# Fitting a minibinder to a bacterial HEPN domain protein

The surface covered by this 94-residue minibinder lies on a bacterial HEPN domain-containing protein. It spans several helices, where nonpolar side chains mix with charged ones, and a loop containing proline and glycine. All structures and binding outcomes here came from computation, and none was measured.

Target sequence: MGLLAKEADRWLRQAEYDLRAAEWNQQGGFFAPACFLAQQSAAKSLRSFLFFNGEDARETRSVVELIDRAITYEEEFRSFVGTSTSLDIYYKTSRFPDAIPGGIPADVITEKDSKDAVKQASDIIAVVERKRKGFLPETM

Starting binder sequence: SEYKHFKLEDYPEPFKYTLAIYKRSQKVMLKEYPGDEKKVESARKMIKKIDELTPSDKAVRDGVKKLLSMRKEFREKGGTDDDLMREFDAWLAQ

The predicted pose of the binder on its target:
């Protein structure tokens, strides 16, 4: 397994960690942080999938763009296109809090938003994990 | 289209969701700064524009195409994400 396969493993481990953090924040009532971490988790899991397939994706942050590239290798990812832009609005950019005049993201992001975001990230990771296991032979 | 495997305009729900977030943000502004006439006017124009776009499948598709065109133009010119968002907000507020 080459250098890109090691990167794929690192990015997936980080994505799984970010998902647990997103779940904790969502359950704790921190809905905006939960949504941000869900976007990060989804992006990192897709980046892991691309590394696994021999593509260097470390510079790509957009879930929509990562999904587009991932469909090349696995059509199942197409099912997430309709939700990817929603996740990307949570991407930490200069937009937040600047996109919320007179307020902060916590003023506009709801519990439902965070539950949906966490589920989307979880479903994306599940596909990445299944497609890795189905490709990798049984180990020792 | 910027994407190899789909046209983003064929998926209106993420864009409608983005517009809903923008609408909620404008309502926060109206609540927090009711006496600032410029901010109130801008927020009401944006809310009105969003309310006009959302019911029409054609208007939603046209909005997505506009956003993608703006992003392509800014990327070609070396523009920043901040520049893109300012233009998009201005488009929403016209």
């Amino acid at each position: 397994m080459g250098l890109l396969a090691k990167e794929a493993d690192r990015w997936l481990r980080q994505a799984e960690y970010d998902l647990r953090a997103a779940e904790w924040n969502q359950q704790g009532g921190f809905f905006a942080p939960a949504c941000f971490l869900a976007q990060q988790s989804a992006a990192k899991s897709l980046r892991s999938f691309l590394f696994f397939n021999g593509e260097d994706a470390r510079e790509t942050r957009s879930v929509v763009e990562l999904i587009d590239r991932a469909i090349t290798y696995e059509e199942e990812f197409r099912s997430f296109v309709g939700t990817s832009t929603s996740l990307d609005i949570y991407y930490k950019t200069s937009r937040f809090p600047d996109a919320i005049p007179g307020g902060i993201p916590a003023d506009v992001i709801t519990e439902k938003d965070s539950k949906d975001a966490v589920k989307q990230a979880s479903d994306i990771i599940a596909v990445v994990e299944r497609k890795r296991k189905g490709f990798l032979p049984e180990t020792m | 289209s910027e994407y190899k495997h789909f046209k983003l305009e064929d998926y209106p729900e993420p864009f409608k969701y983005t517009l809903a977030i923008y609408k909620r943000s404008q309502k926060v502004m109206l609540k927090e700064y009711p006496g600032d006439e410029k901010k109130v006017e801008s927020a009401r124009k944006m809310i009105k524009k969003i309310d006009e776009l959302t019911p029409s499948d054609k208007a939603v598709r046209d909005g997505v195409k506009k956003l993608l065109s703006m992003r392509k133009e800014f990327r070609e010119k070396g523009g920043t994400d901040d520049d893109l968002m300012r233009e998009f907000d201005a488009w929403l507020a016209q």

In the starting model, the binder's N-terminal loop lay against target V64, D68 and I71. Its first helix ran from target V81 past I89 to the loop around P101. Each design was built on the baseline, the best sequence up to that point, and compared with it.

## The N-terminal loop and the first helix

Binding-wise, the R24I design was predicted to be severely impaired. Binder R24 had formed a salt bridge with target D113, lain against V108 and hydrogen-bonded to its backbone. Isoleucine can make neither polar interaction, which may explain why the variant could not be placed reliably on the target. The starting sequence remained the baseline.

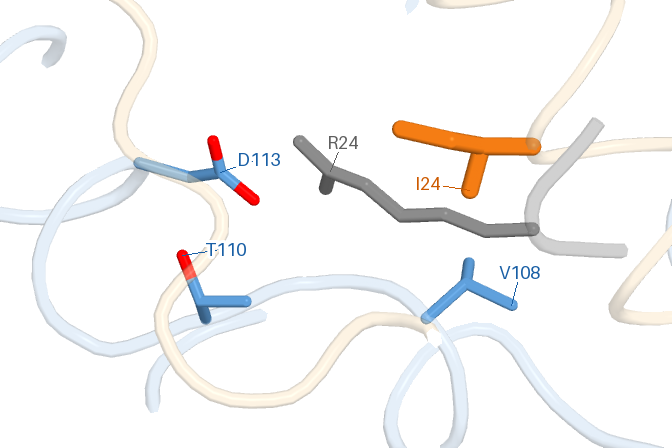
R24I laid onto the earlier pose, with the old side chain gray, the new one orange, and target V108, T110 and D113 blue. Throughout, dashed lines are the polar contacts of just the one model drawn; the discussion ignores those that don't recur across predictions.

The next design paired H5D with Y11F, and the pair was predicted to hurt binding badly. Binder H5 had contacted target D68, I71, T72 and R78, while binder Y11 had rested on target V81 and G82. No dependable pose emerged. Aspartate might be repelled by target D68, but the effects of the two replacements could not be separated. Neither was kept.

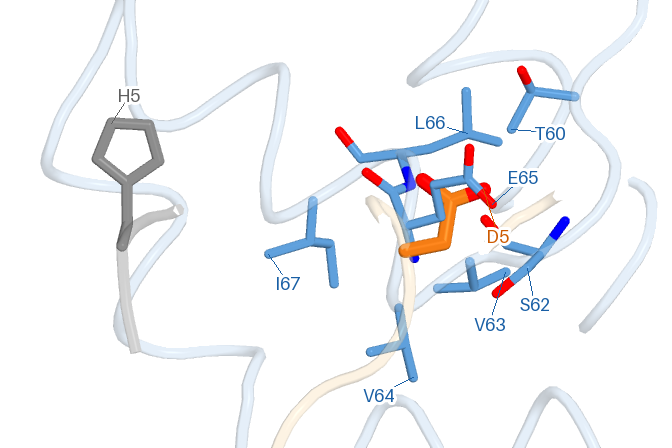
H5D laid onto the earlier pose, with target residues including V64, E65 and I67.

Set against the baseline, the design with Y11E and S25Q was expected to bind far more weakly. It removed the aromatic ring beside target V81 and G82 and lengthened the small side chain touching target I100. Lost packing or crowding could have been responsible, but no trustworthy structure was available to distinguish them, and both replacements were dropped.

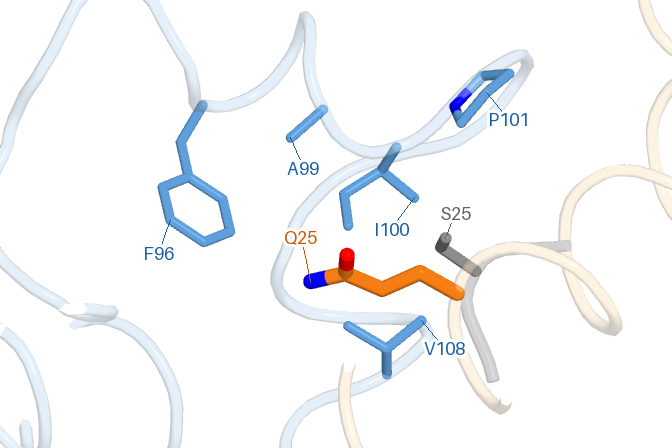
S25Q overlaid on the earlier pose near target F96, A99, I100, P101 and V108.

With H5K in place, the binder was predicted to hold the target much more loosely. The histidine had fitted against target D68 and I71 and hydrogen-bonded to T72 and the D68 backbone, while its own backbone bonded to target D68 and R78. Lysine left the placement uncertain, suggesting that a positive charge near an aspartate could not substitute for that geometry. H5 stayed.

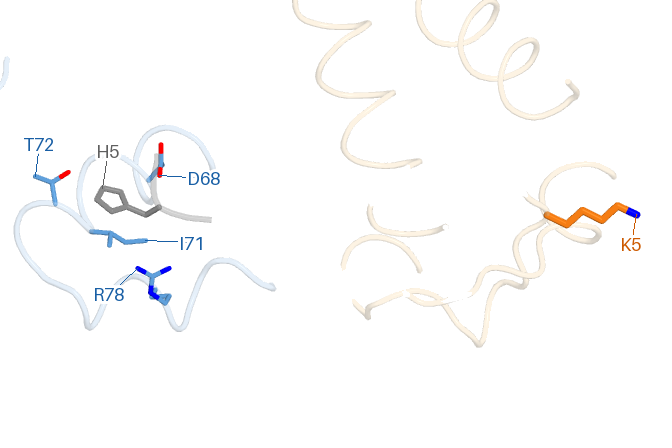
H5K laid onto the earlier pose beside target D68, I71, T72 and R78.

The modelled complex bearing E32H was likely far looser than the baseline complex. Binder E32, in the first helix, had only grazed target G102, and the histidine variant had no reliable pose. So faint a contact did not explain the size of the loss. The replacement was discarded.

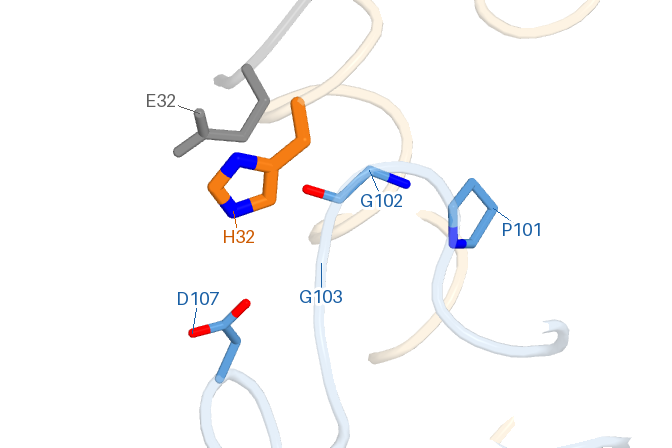
E32H superimposed on the earlier pose near target P101, G102, G103 and D107.

For H5S, computed binding deteriorated sharply, and the binder's position became uncertain. Serine can form hydrogen bonds, but it was probably too short to reproduce the histidine's reach to target T72 together with its packing against I71. The baseline was unchanged.

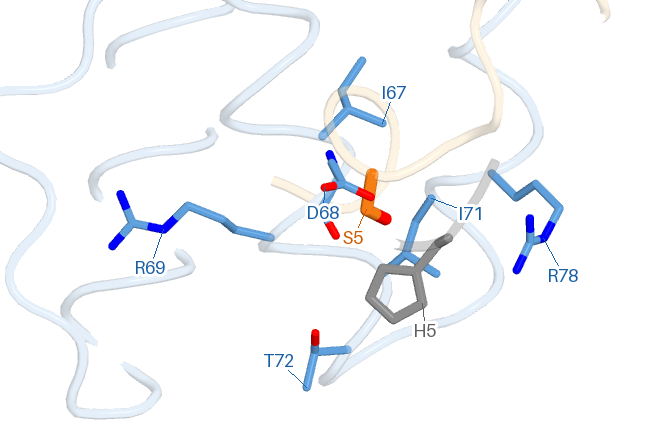
H5S laid onto the earlier pose among target residues including D68, I71, T72 and R78.

In terms of predicted binding, the R24A design was heavily impaired. Alanine suits a helix, but its methyl group cannot stand in for arginine's links to target D113 and the V108 backbone. Their loss plausibly accounted for the lack of a convincing pose, and R24 was retained.

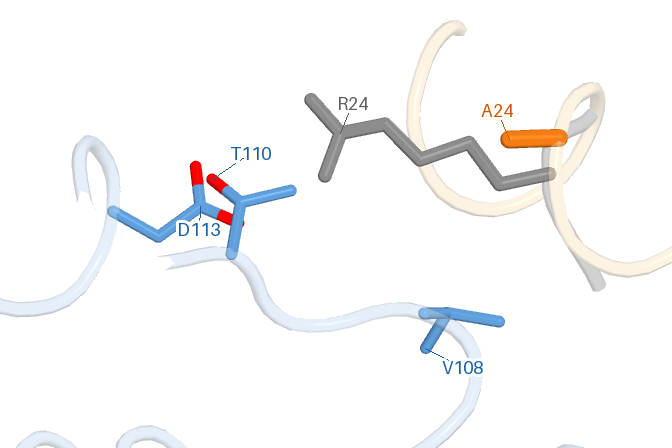
R24A overlaid on the earlier pose with target V108, T110 and D113.

Next came H5W, which was predicted to do great harm to binding. Tryptophan, like histidine, has an aromatic ring and a hydrogen-bond donor, yet it yielded no settled arrangement. Its larger ring system may not have fitted the site formed by target D68, I71 and T72. The baseline kept its histidine.

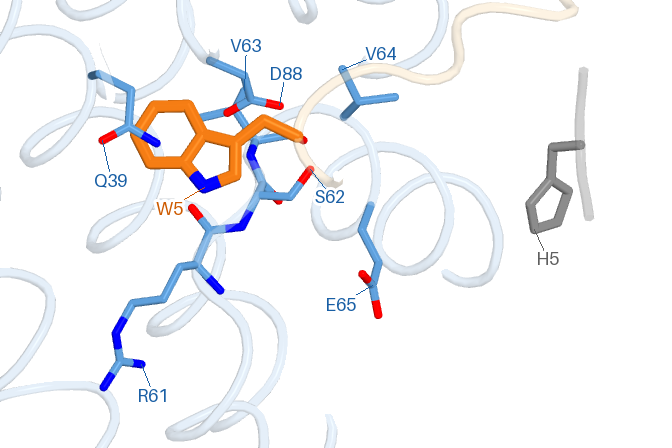
H5W laid onto the earlier pose, with target residues including R61, V64, E65 and D88.

## The helical face around target I89

Compared with the baseline, the T18L design was predicted to bind more tightly. Both side chains, in the binder's first helix, touched target I89. Leucine is more hydrophobic than threonine and favors helices more, either of which could have helped.

The pose also shifted. Binder Y17 exchanged its hydrogen bonds to target Y90 and D113 for one to D116, and binder P14 reached target S86. Binder Y22 met target P101 as binder M29 left it. The gain therefore need not have been purely local. T18L entered the baseline.

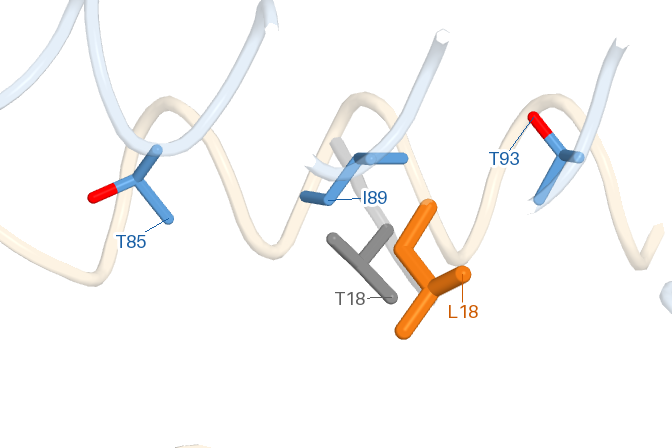
T18L beside target T85, I89 and T93.

Once Y17L was added, the binder was expected to grip the target more tightly. The tyrosine had touched target S86 and hydrogen-bonded to D116, whereas leucine nestled against target S86, I89 and Y90. Binder H5 also gained a hydrogen bond to the target's D68 backbone. Nonpolar packing here was apparently worth more than the tyrosine's hydrogen bond, for which water can compete. Y17L was carried forward with T18L.

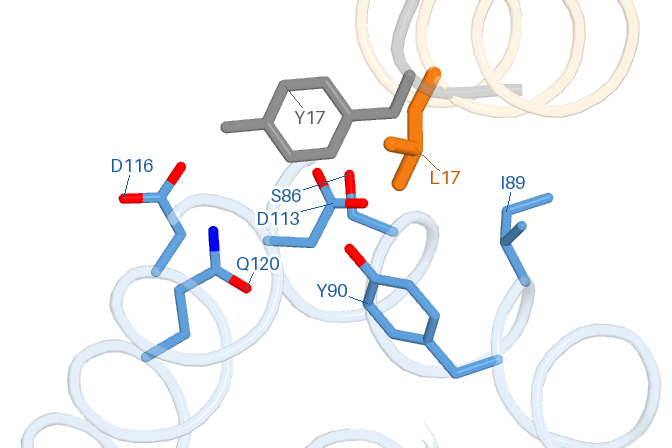
Y17L with target S86, I89, Y90, D113, D116 and Q120.

## The flanking patches, from target V64 to D113

With R24K, the computed complex was likely looser than the baseline's. Lysine preserved the positive charge and the contact with target V108, but lost the D113 salt bridge, the V108 backbone hydrogen bond and the packing against T110. Binder Y22 and S25 also lost contacts with the target's P101 loop. Arginine's longer reach and branched set of donors seemed to matter beyond charge alone, so lysine was no equivalent. R24 stayed.

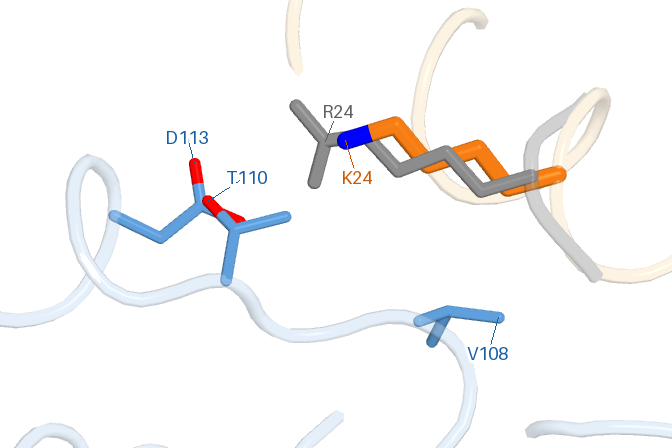
R24K near target V108, T110 and D113.

For the design combining F6L and R24Q, predicted binding fell steeply. Binder F6 had sat among target V64, D68, I71 and V81, and binder R24 had paired with target D113. Leucine offers less packing surface and glutamine has no charge, so either could have contributed. The variant had no credible pose, and both replacements were set aside.

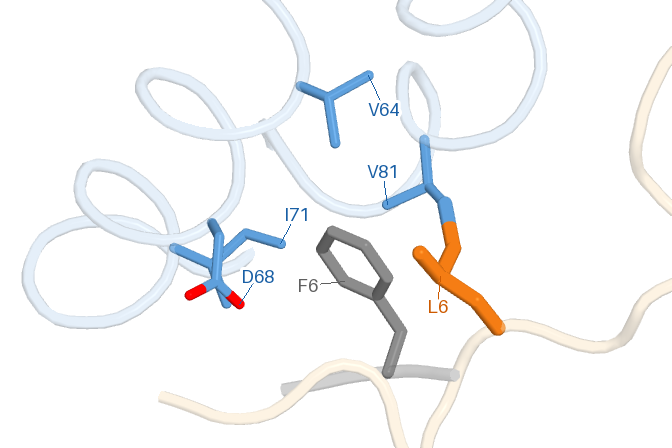
F6L among target V64, D68, I71 and V81.

As for binding, the Q26A design was modelled as improved. Binder Q26 had leaned on target P101. Alanine scarcely reached that proline, but binder M29, about a helical turn away, came back into contact with it. Trimming a flexible polar side chain may have made room for methionine or steadied the helix. Q26A joined Y17L and T18L in the baseline.

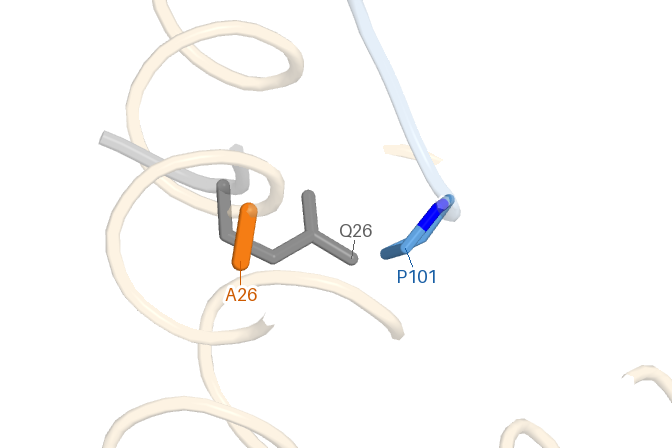
Q26A next to target P101.

The following design carried Y11R, which was predicted to weaken binding greatly. Arginine kept the tyrosine's contact with target V81 but not with G82. Meanwhile, binder Y3 moved from target V64 and D68 to T72, and binder K4 lost its backbone hydrogen bond to target D68. The tyrosine may thus have helped position the N-terminal loop, and it was retained.

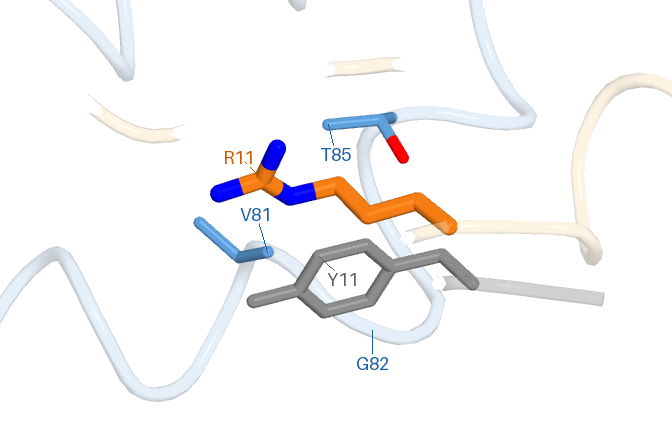
Y11R beside target V81, G82 and T85.

Side by side, the D81A design and the baseline were expected to bind about equally. Binder D81, in the fourth helix, had lain against target K92, which alanine only brushed. Binder P14 gained a contact with target S86. Either the aspartate contributed little or the changes offset each other, and the replacement was not adopted.

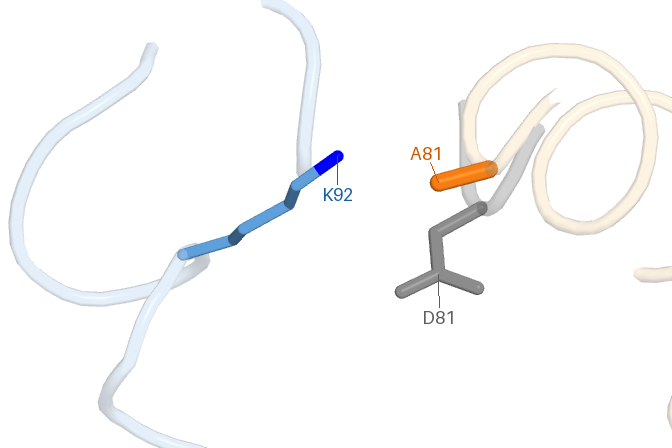
D81A next to target K92.

After F6G was introduced, the binder was predicted to attach far more loosely. The phenyl ring had covered target V64, D68, I71 and V81, whereas glycine made only a glancing contact with target R78. Binder Y3 also slipped off target D68. Removing the ring probably uncovered a largely nonpolar patch and made the loop more flexible. F6 was kept.

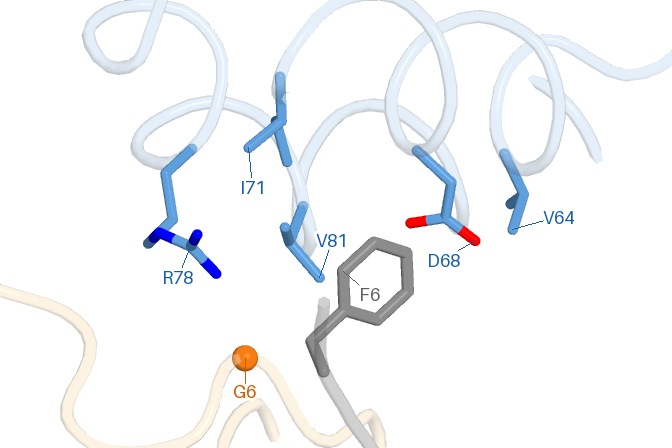
F6G with target V64, D68, I71, R78 and V81.

## From target S86 to the P101 loop

The predicted complex bearing L17M and S25P was likely much looser than the baseline's. The binder took up a different pose, in which M17 had no lasting contact in place of leucine's with target S86, I89 and Y90. Binder S25 had touched target P101 and hydrogen-bonded to the G102 backbone, but proline lay against target K92 instead. Proline lacks a hydroxyl and can distort a helix, although its effect was not isolated. Neither replacement was kept.

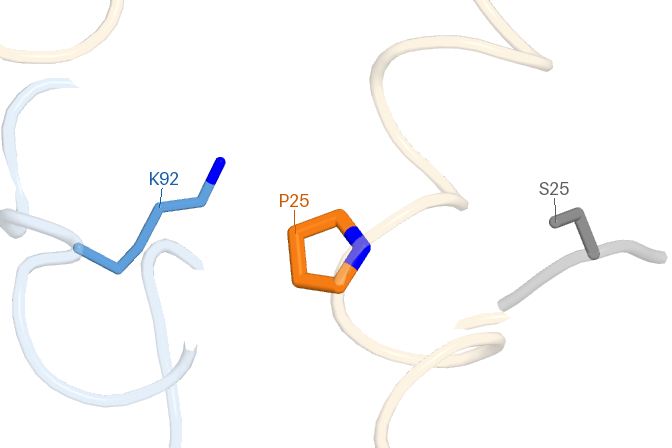
S25P near target K92, with the old binder laid onto the new pose.

For the design with M46I and D89I, computed binding improved. In the binder's second helix, I46 maintained methionine's contact with target P101. In its fourth, D89 had hardly reached that proline, while the new isoleucine packed against both target I100 and P101. Binder Y22 also gained contact with target I100.

Farther away, binder D10 met target V81 and binder F6 left target I71. Binder H5 lost its bond to the target's D68 backbone and bonded to target R78 through its side chain instead of its backbone. A more hydrophobic cover over the target loop was a plausible source of the gain, though neither replacement was tested alone. Both were carried forward.

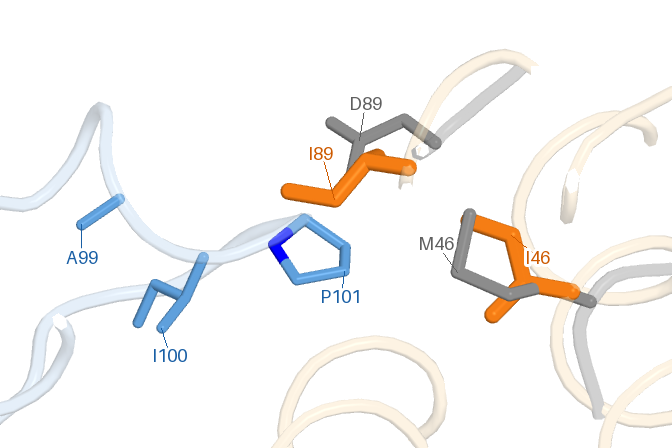
D89I and M46I around target A99, I100 and P101.

## The whole interface

The best design overall carried Y17L, T18L, Q26A, M46I and D89I, and its predicted binding was far better than that of the starting sequence.

Final binder sequence: SEYKHFKLEDYPEPFKLLLAIYKRSAKVMLKEYPGDEKKVESARKIIKKIDELTPSDKAVRDGVKKLLSMRKEFREKGGTDDDLMREFIAWLAQ

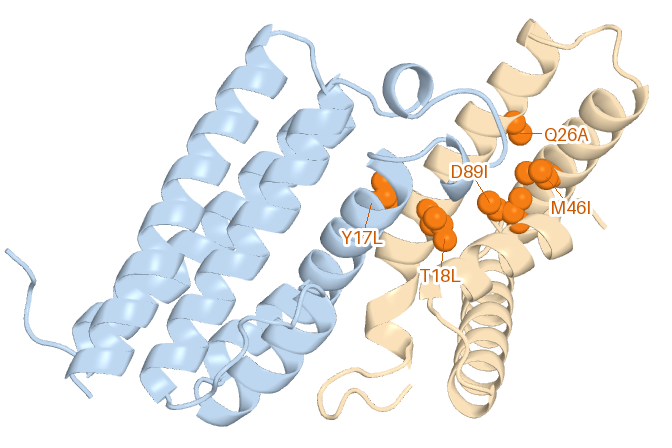
The whole final complex, with the target pale blue, the binder pale orange, and side chains that differ from the start as orange spheres.

The predictions favored a binder with nonpolar packing between precise polar anchors. One anchor was histidine at binder position 5, facing target D68, where lysine, serine and tryptophan all fared poorly. The other was arginine at 24, linking target D113 to the V108 backbone, where even lysine fell short. Aromatic side chains at binder 6 and 11 were preferred over glycine and arginine, respectively, on the patch around target V81.

Leucines at binder 17 and 18 suited the surface around target I89. Near target I100 and P101, the models favored a small alanine at binder 26 and the pair of isoleucines at 46 and 89. Serine at binder 25 supplied a hydrogen bond to that loop, although it was only ever replaced alongside another residue. The predictions argued against altering the anchors, removing the ring at binder 6 or, for reasons the contacts left unclear, placing histidine at binder 32.